The target is a tRNA nuclease CdiA C-terminal domain-containing protein from Bacteria candidate phyla.

Target sequence: MKKGIITKEIGASPNYDENKAGDYFANLGYDIFFLTISKTLHHTSPDIEMCDKKWEIKTPKGNGKYTIEHLIQHASKQSKYIIIDLRQCKMSESKALSKIQTESSLRKVIKTVLVITKSKNLLILKGKFGNMKA

Starting minibinder sequence: MPSPAERARAALRRLIERLESGEIDADEADRILEEIFPGLALYGEPGAEEDQALLQRFFQALIARQ

Here is the predicted structure of the unmutated complex.
Amino acid sequence: MKKGIITKEIGASPNYDENKAGDYFANLGYDIFFLTISKTLHHTSPDIEMCDKKWEIKTPKGNGKYTIEHLIQHASKQSKYIIIDLRQCKMSESKALSKIQTESSLRKVIKTVLVITKSKNLLILKGKFGNMKA
Amino acid sequence: MPSPAERARAALRRLIERLESGEIDADEADRILEEIFPGLALYGEPGAEEDQALLQRFFQALIARQ
């Protein structure tokens, strides 16, 4: 598969974690477009456009009891389409995935949840992506 | 001779049965999954759709035990 192209909106400034997630999907052959952050209090903006959808990227690092819940709650306010990159997460992967599954199911506004695993696999925990669905 | 992915898939099926029957608790199941997880089929490879369906069943069983 041909690798995807990464581009940026004028003014976009993705951080290290967002670049790592974008690189992952580009290596799978998806084109990634980094978006500029909104400056308004009533407007939140997703991090990237990919596959004609706007995605919020979250990269949990801790293992706190409420880390995943707060992360999913925050992400759901920014997009219906969420990518979670577990490659830097200290929580056990099974526990993190269980919590992501629970929190995503509780929130009807969330349409798709993708997870990059520590073994560099891609899981679809909610909705569909490519030719696969949850 | 089963492939590494086929062995991981079989191990995942057995893990789900042990968790659902109560033979093991959620913490033990979590530890066993961590050993199985790297062997599962990667996104886009043969068997990936089946493996992800099994993982969904596993997480549902795990959540039900909490």

All structures and binding changes described here are computed predictions, not experimental observations.

## Mutant 1: Q52K

Should we expect Q52K to leave binding intact, or change it?

Result: The prediction is a large change for the worse. In the binder's third helix, Gln52 hydrogen-bonds to the backbone of target Leu122 and Ile124 and rests against Leu123 and Met132. The lysine mutant cannot be placed reliably. An amide can both donate and accept hydrogen bonds, whereas lysine only donates, which may suit this strand poorly. The starting design remains the running best.

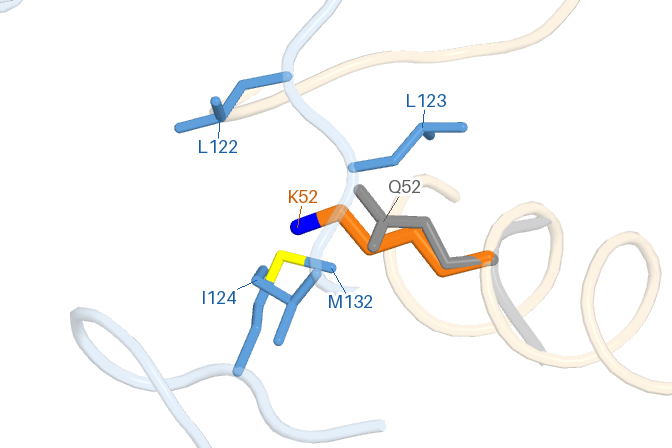
Q52K laid onto the earlier pose beside target Leu122, Leu123, Ile124 and Met132, with the old side chain gray, the new one orange and target residues blue. Each close-up shows one of several predicted models, with close polar atoms joined by dashes; the text counts only contacts that most of the models share.

## Mutant 2: P38N

In what direction, if any, would P38N move binding?

Result: Downward, by prediction. At the end of the binder's second helix, proline and asparagine alike only graze target Ser119, so contacts do not explain the loss. Proline's rigidity may help shape the following loop, and it stays.

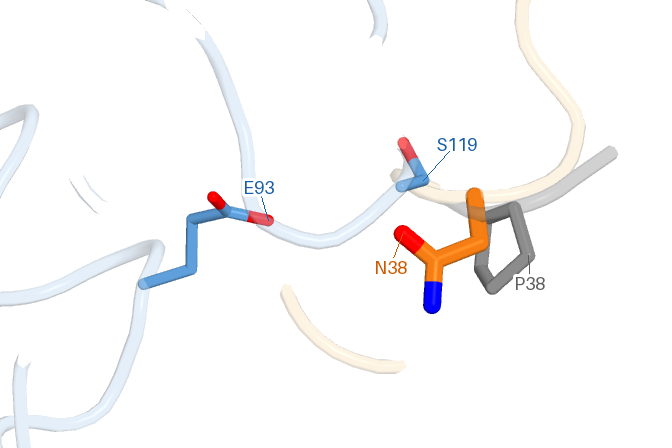
P38N with target Glu93 and Ser119.

## Mutant 3: F37G

Does F37G show enhanced affinity over the running best?

Result: No, predicted affinity is greatly diminished. Phe37, in the binder's second helix, lies against target Glu93, Leu97, Thr117 and Leu123, while glycine merely brushes Asn121. The binder shifts: its Leu55 and Phe59 find new partners, but Leu33 leaves target Ser94 and Glu34 loses its backbone hydrogen bonds to the target. Some nonpolar bulk seems necessary here, and the edit is dropped.

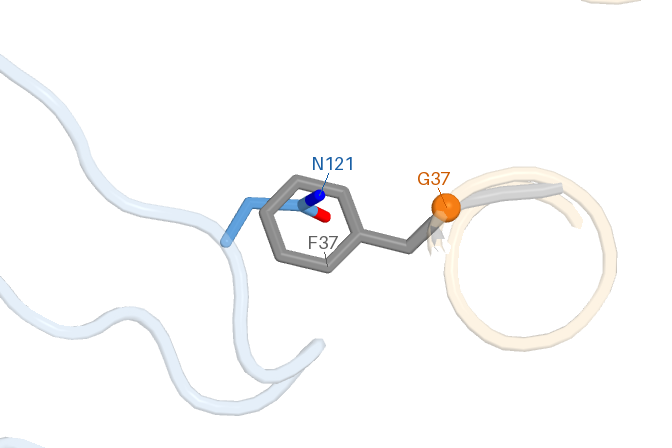
F37G near target Asn121, with the old binder laid onto the new pose.

## Mutant 4: F37Y

What would you expect if the binder carried F37Y?

Result: Expect much weaker binding, with no dependable modelled pose. Tyrosine adds only a hydroxyl to the ring that sits against target Leu97 and Leu123. That group may lack room or a hydrogen-bonding partner in this largely nonpolar spot. The running best is unchanged.

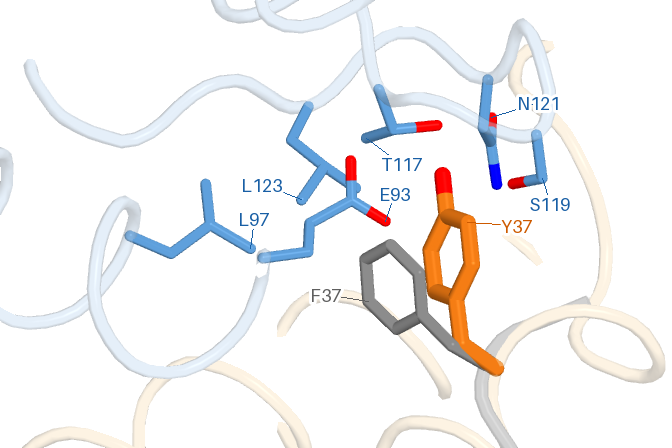
F37Y laid onto the earlier pose among target Glu93, Leu97, Thr117, Ser119, Asn121 and Leu123.

## Mutant 5: L33V/L42R

Briefly: L33V/L42R and binding?

Result: The pair severely impairs predicted binding and leaves the pose uncertain. The binder's helical Leu33 had touched target Ser94, and its loop residue Leu42 had touched Asn121. Valine is shorter and less comfortable in a helix, while arginine brings a charge near a lysine-rich stretch of the target. Either could be responsible, and neither is kept.

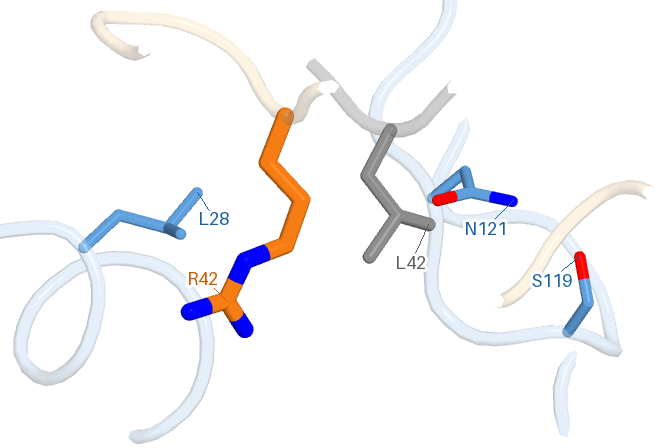
L42R with target Leu28, Ser119 and Asn121.

## Mutant 6: D30N/A41R

True or false: D30N/A41R weakens binding.

Result: True, it is predicted to become far weaker. Asp30, in the binder's second helix, hydrogen-bonds to target Ser94 and the backbone of Lys95. Asparagine keeps only the Ser94 contact, bonding through the backbone. In the binder's loop, Ala41 makes a backbone hydrogen bond to target Asn121, whereas arginine holds no lasting contact. Binder Leu62 gains a contact with target Ser98, evidently too little to compensate. The edits' effects cannot be separated, and both are dropped.

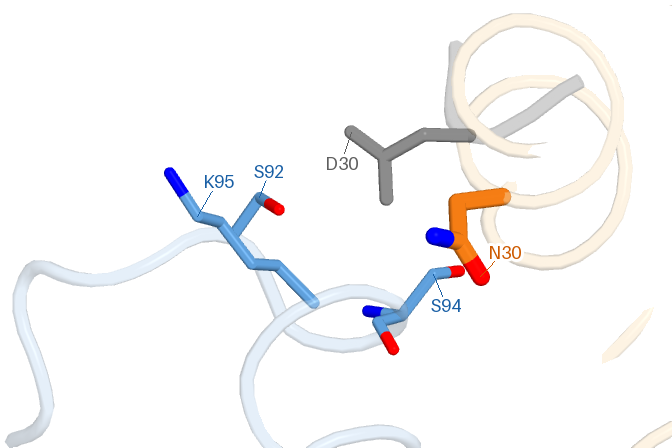
D30N with target Ser92, Ser94 and Lys95.

## Mutant 7: Q60F

Should we expect Q60F to preserve binding, or alter it?

Result: The model has it altered, much for the worse. Gln60, in the binder's third helix, hardly reaches target Gln101. Phenylalanine settles against Leu125 and Ala134, but the binder moves. Its Leu33 and Glu34 lose their holds around target Glu93 and Ser94, and its Asp30 nears the like-charged Glu93. The new hydrophobic contact apparently comes at the expense of better ones, so Gln60 stays.

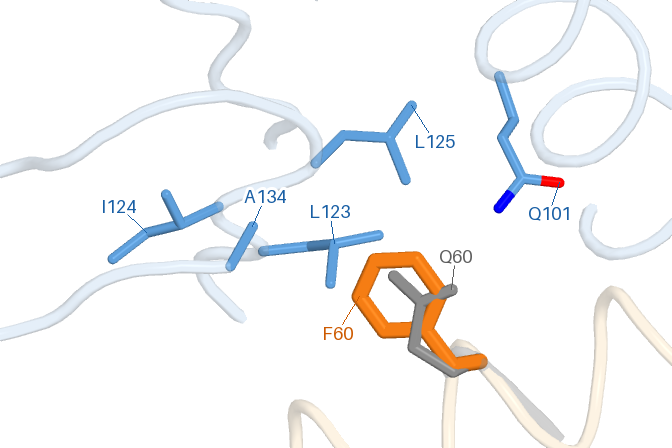
Q60F near target Gln101, Leu123, Ile124, Leu125 and Ala134, with the old binder laid onto the new pose.

## Mutant 8: D30H

Which way, if at all, would D30H move binding?

Result: Upward, in the prediction. Histidine keeps the hydrogen bond and packing with target Ser94, and lies against Lys95 in place of aspartate's bond to that residue's backbone. Binder Glu34 gains a hydrogen bond to target Ser92, though binder Ile63 leaves Gln101. A polar ring probably helps by offering more surface while still bonding to the serine. This mutant becomes the running best.

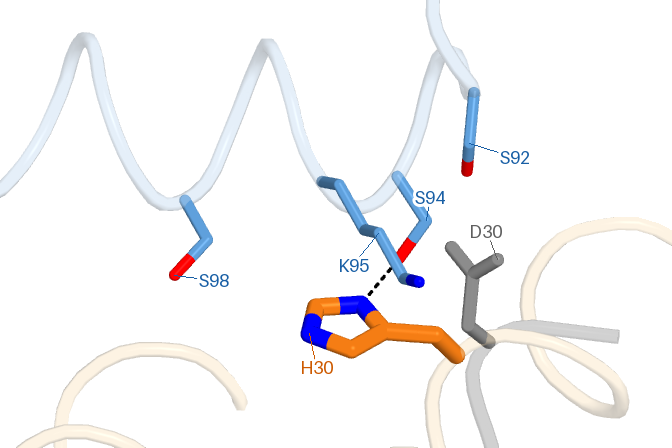
D30H with target Ser92, Ser94, Lys95 and Ser98.

## Mutant 9: A26V/F59L

Does A26V/F59L bind more strongly than the running best?

Result: Yes, computed affinity is enhanced. Position 26, in the binder's second helix, makes no stable target contact as either residue. In the third helix, Leu59 covers target Leu97, Ser98 and Gln101, just as phenylalanine did. Binder Ile63 returns to Gln101, while binder Gln56 loses target Ala134. Leucine may fit the target helix more easily, but valine could contribute indirectly, so neither gets sole credit. Both join D30H in the running best.

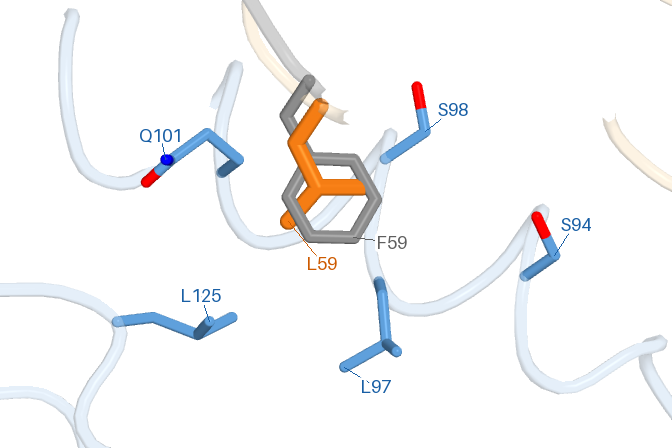
F59L with target Ser94, Leu97, Ser98, Gln101 and Leu125.

## Mutant 10: F37L

What would you expect from applying F37L?

Result: Expect stronger binding, according to the model. Leucine keeps the contacts with target Glu93 and Leu97 and gives up Thr117 and Leu123, so added contact is not the explanation. Taken with the glycine and tyrosine mutants, this suggests a site that needs nonpolar filling but prefers a moderate size. F37L is carried forward.

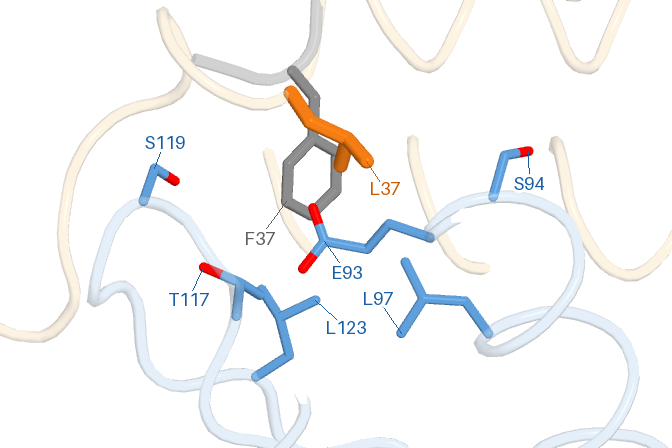
F37L with target Glu93, Ser94, Leu97, Thr117, Ser119 and Leu123.

## Mutant 11: E34K

Briefly: E34K and binding?

Result: It impairs modelled binding. Glu34, in the binder's second helix, sits near the like-charged target Glu93, so a lysine might look attractive. But glutamate also hydrogen-bonds to Ser92 and the backbone of Glu93 and Ser94, while lysine finds no steady partner. Binder His30 and Gln56 gain backbone hydrogen bonds, and binder Tyr43 loses target Ile124. Accepting hydrogen bonds at the start of the target helix probably outweighs the repulsion. Glu34 stays.

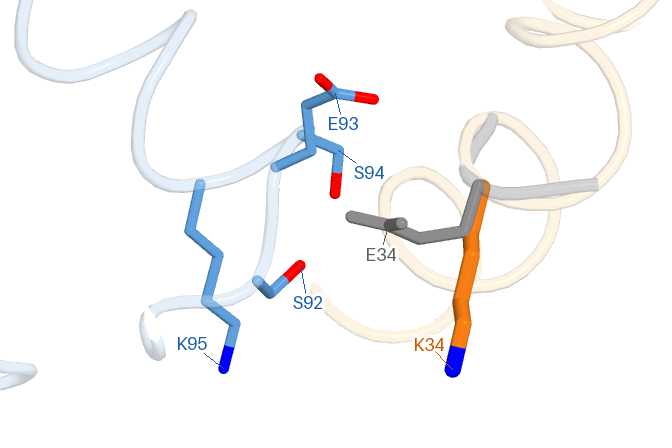
E34K with target Ser92, Glu93, Ser94 and Lys95.

## Mutant 12: E49Y

True or false: E49Y makes the design a weaker binder.

Result: False; predicted binding barely shifts. Glu49, early in the binder's third helix, only skims target Met132, and tyrosine lies more fully against it. Extra contact with this loop residue seems to add little, and the edit is not adopted.

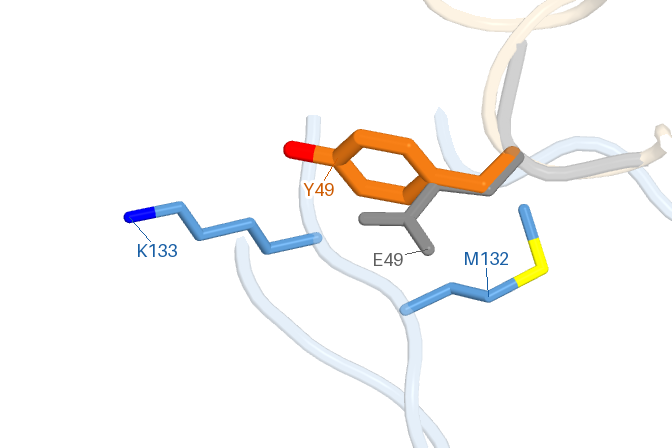
E49Y with target Met132 and Lys133.

## Mutant 13: Q52R/F58Y

Should we expect Q52R/F58Y to leave binding intact, or change it?

Result: Expect a change, greatly for the worse. Arg52 still touches target Met132 and bonds to the backbone of Lys133, but abandons Leu122, Leu123 and Ile124. Further along the same binder helix, Tyr58 hydrogen-bonds to target Ser94, which phenylalanine only grazed. Binder Glu34 loses its bond to Ser92 and its packing on Glu93. Q52K makes the loss of glutamine the likelier cause, though F58Y is not tested alone. Neither is kept.

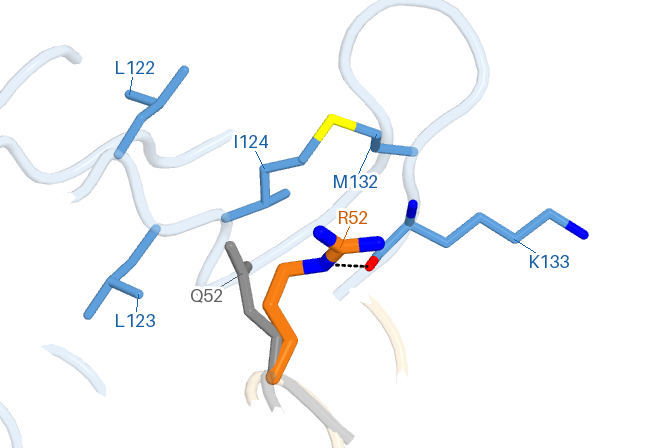
Q52R with target Leu122, Leu123, Ile124, Met132 and Lys133.

## Mutant 14: E34K/L42I

In what direction, if any, would E34K/L42I move binding?

Result: Downward, as computed. Binder Lys34 again forfeits the hydrogen bonds to target Ser92, Glu93 and Ser94, and binder Tyr43 again loses target Ile124. In the binder's loop, Ile42 touches target Asn121 as leucine did. The outcome resembles E34K alone, suggesting that lysine drives the loss and isoleucine does not rescue it. Both are dropped.

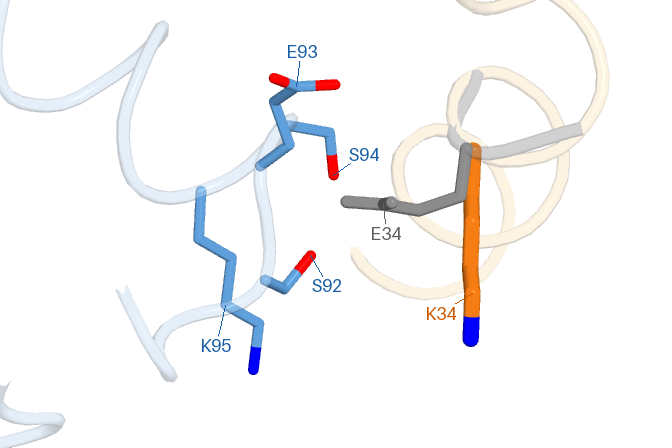
E34K with target Ser92, Glu93, Ser94 and Lys95.

## Mutant 15: L40V

Does L40V show enhanced affinity over the running best?

Result: No, predicted affinity is comparable. Either side chain at this binder loop position just brushes target Asn121, which probably explains the tolerance. Binder Glu49 gains contact with target Met132 to no evident benefit. Leu40 stays.

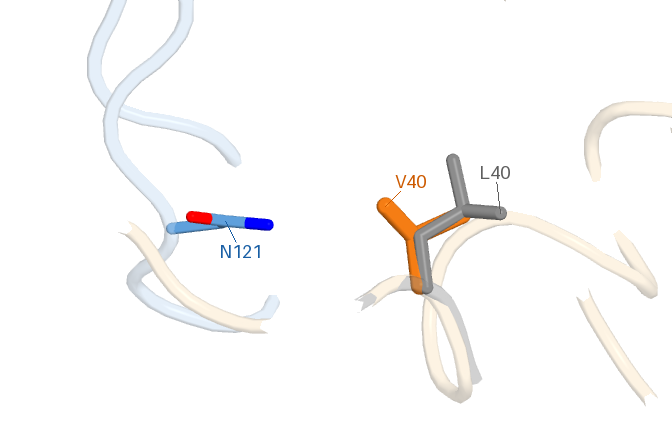
L40V with target Asn121.

## Mutant 16: F58L

What would you expect if the binder carried F58L?

Result: Expect roughly unchanged binding. Phe58, in the binder's third helix, makes only glancing contact with target Ser94, and leucine makes none that persists. The ring seems to contribute little at the interface, and the running best stands.

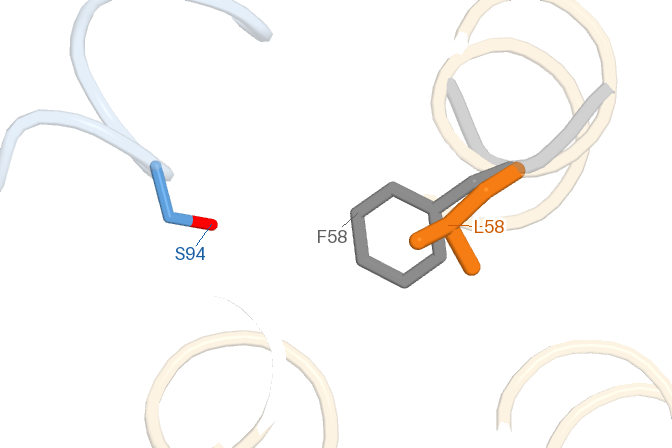
F58L with target Ser94.

## What this target wants

The overall best design carries A26V/D30H/F37L/F59L. It is predicted to bind far better than the start, with a confidently modelled interface.

Final sequence: MPSPAERARAALRRLIERLESGEIDVDEAHRILEEILPGLALYGEPGAEEDQALLQRFLQALIARQ

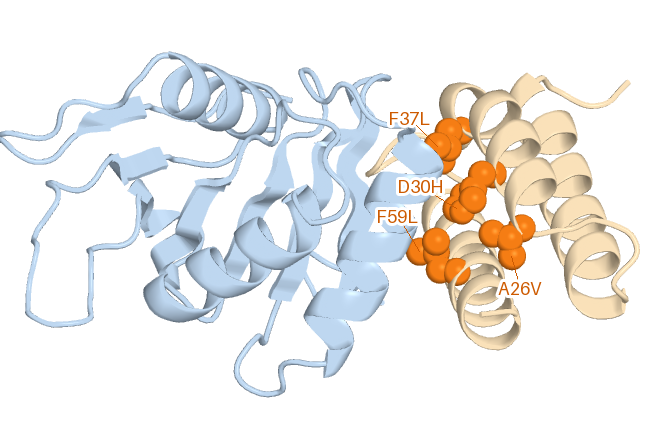
The final complex, with the target pale blue, the binder pale orange and side chains that differ from the start as orange spheres.

Around target Ser92 to Lys95, the predictions favor polar partners: histidine at binder position 30 and a hydrogen-bond-accepting glutamate at 34, with Leu33 packing alongside. Against target Leu97, they favor a medium-sized nonpolar side chain at 37. Leucine also suits 59, although it was tested only together with A26V.

Along target Asn121 to Leu125, they favor glutamine at binder position 52, whose amide bonds to the strand backbone. Binder Ala41, Leu42, Tyr43, Leu55 and Gln56 also hold this stretch, with Tyr43 bonding to target Tyr30 and Gln56 to Gln101, but their individual preferences remain unsettled. Binder positions 40, 49 and 58 tolerate the single edits tried, without predicted gain.

The predictions argue against glycine or tyrosine at 37, lysine at 34, long positive side chains at 52, asparagine for Pro38 and phenylalanine at 60, as well as the pairs L33V/L42R and D30N/A41R. Overall, they favor a good fit that preserves the hydrogen bonds to the target's backbone over simply adding contacts.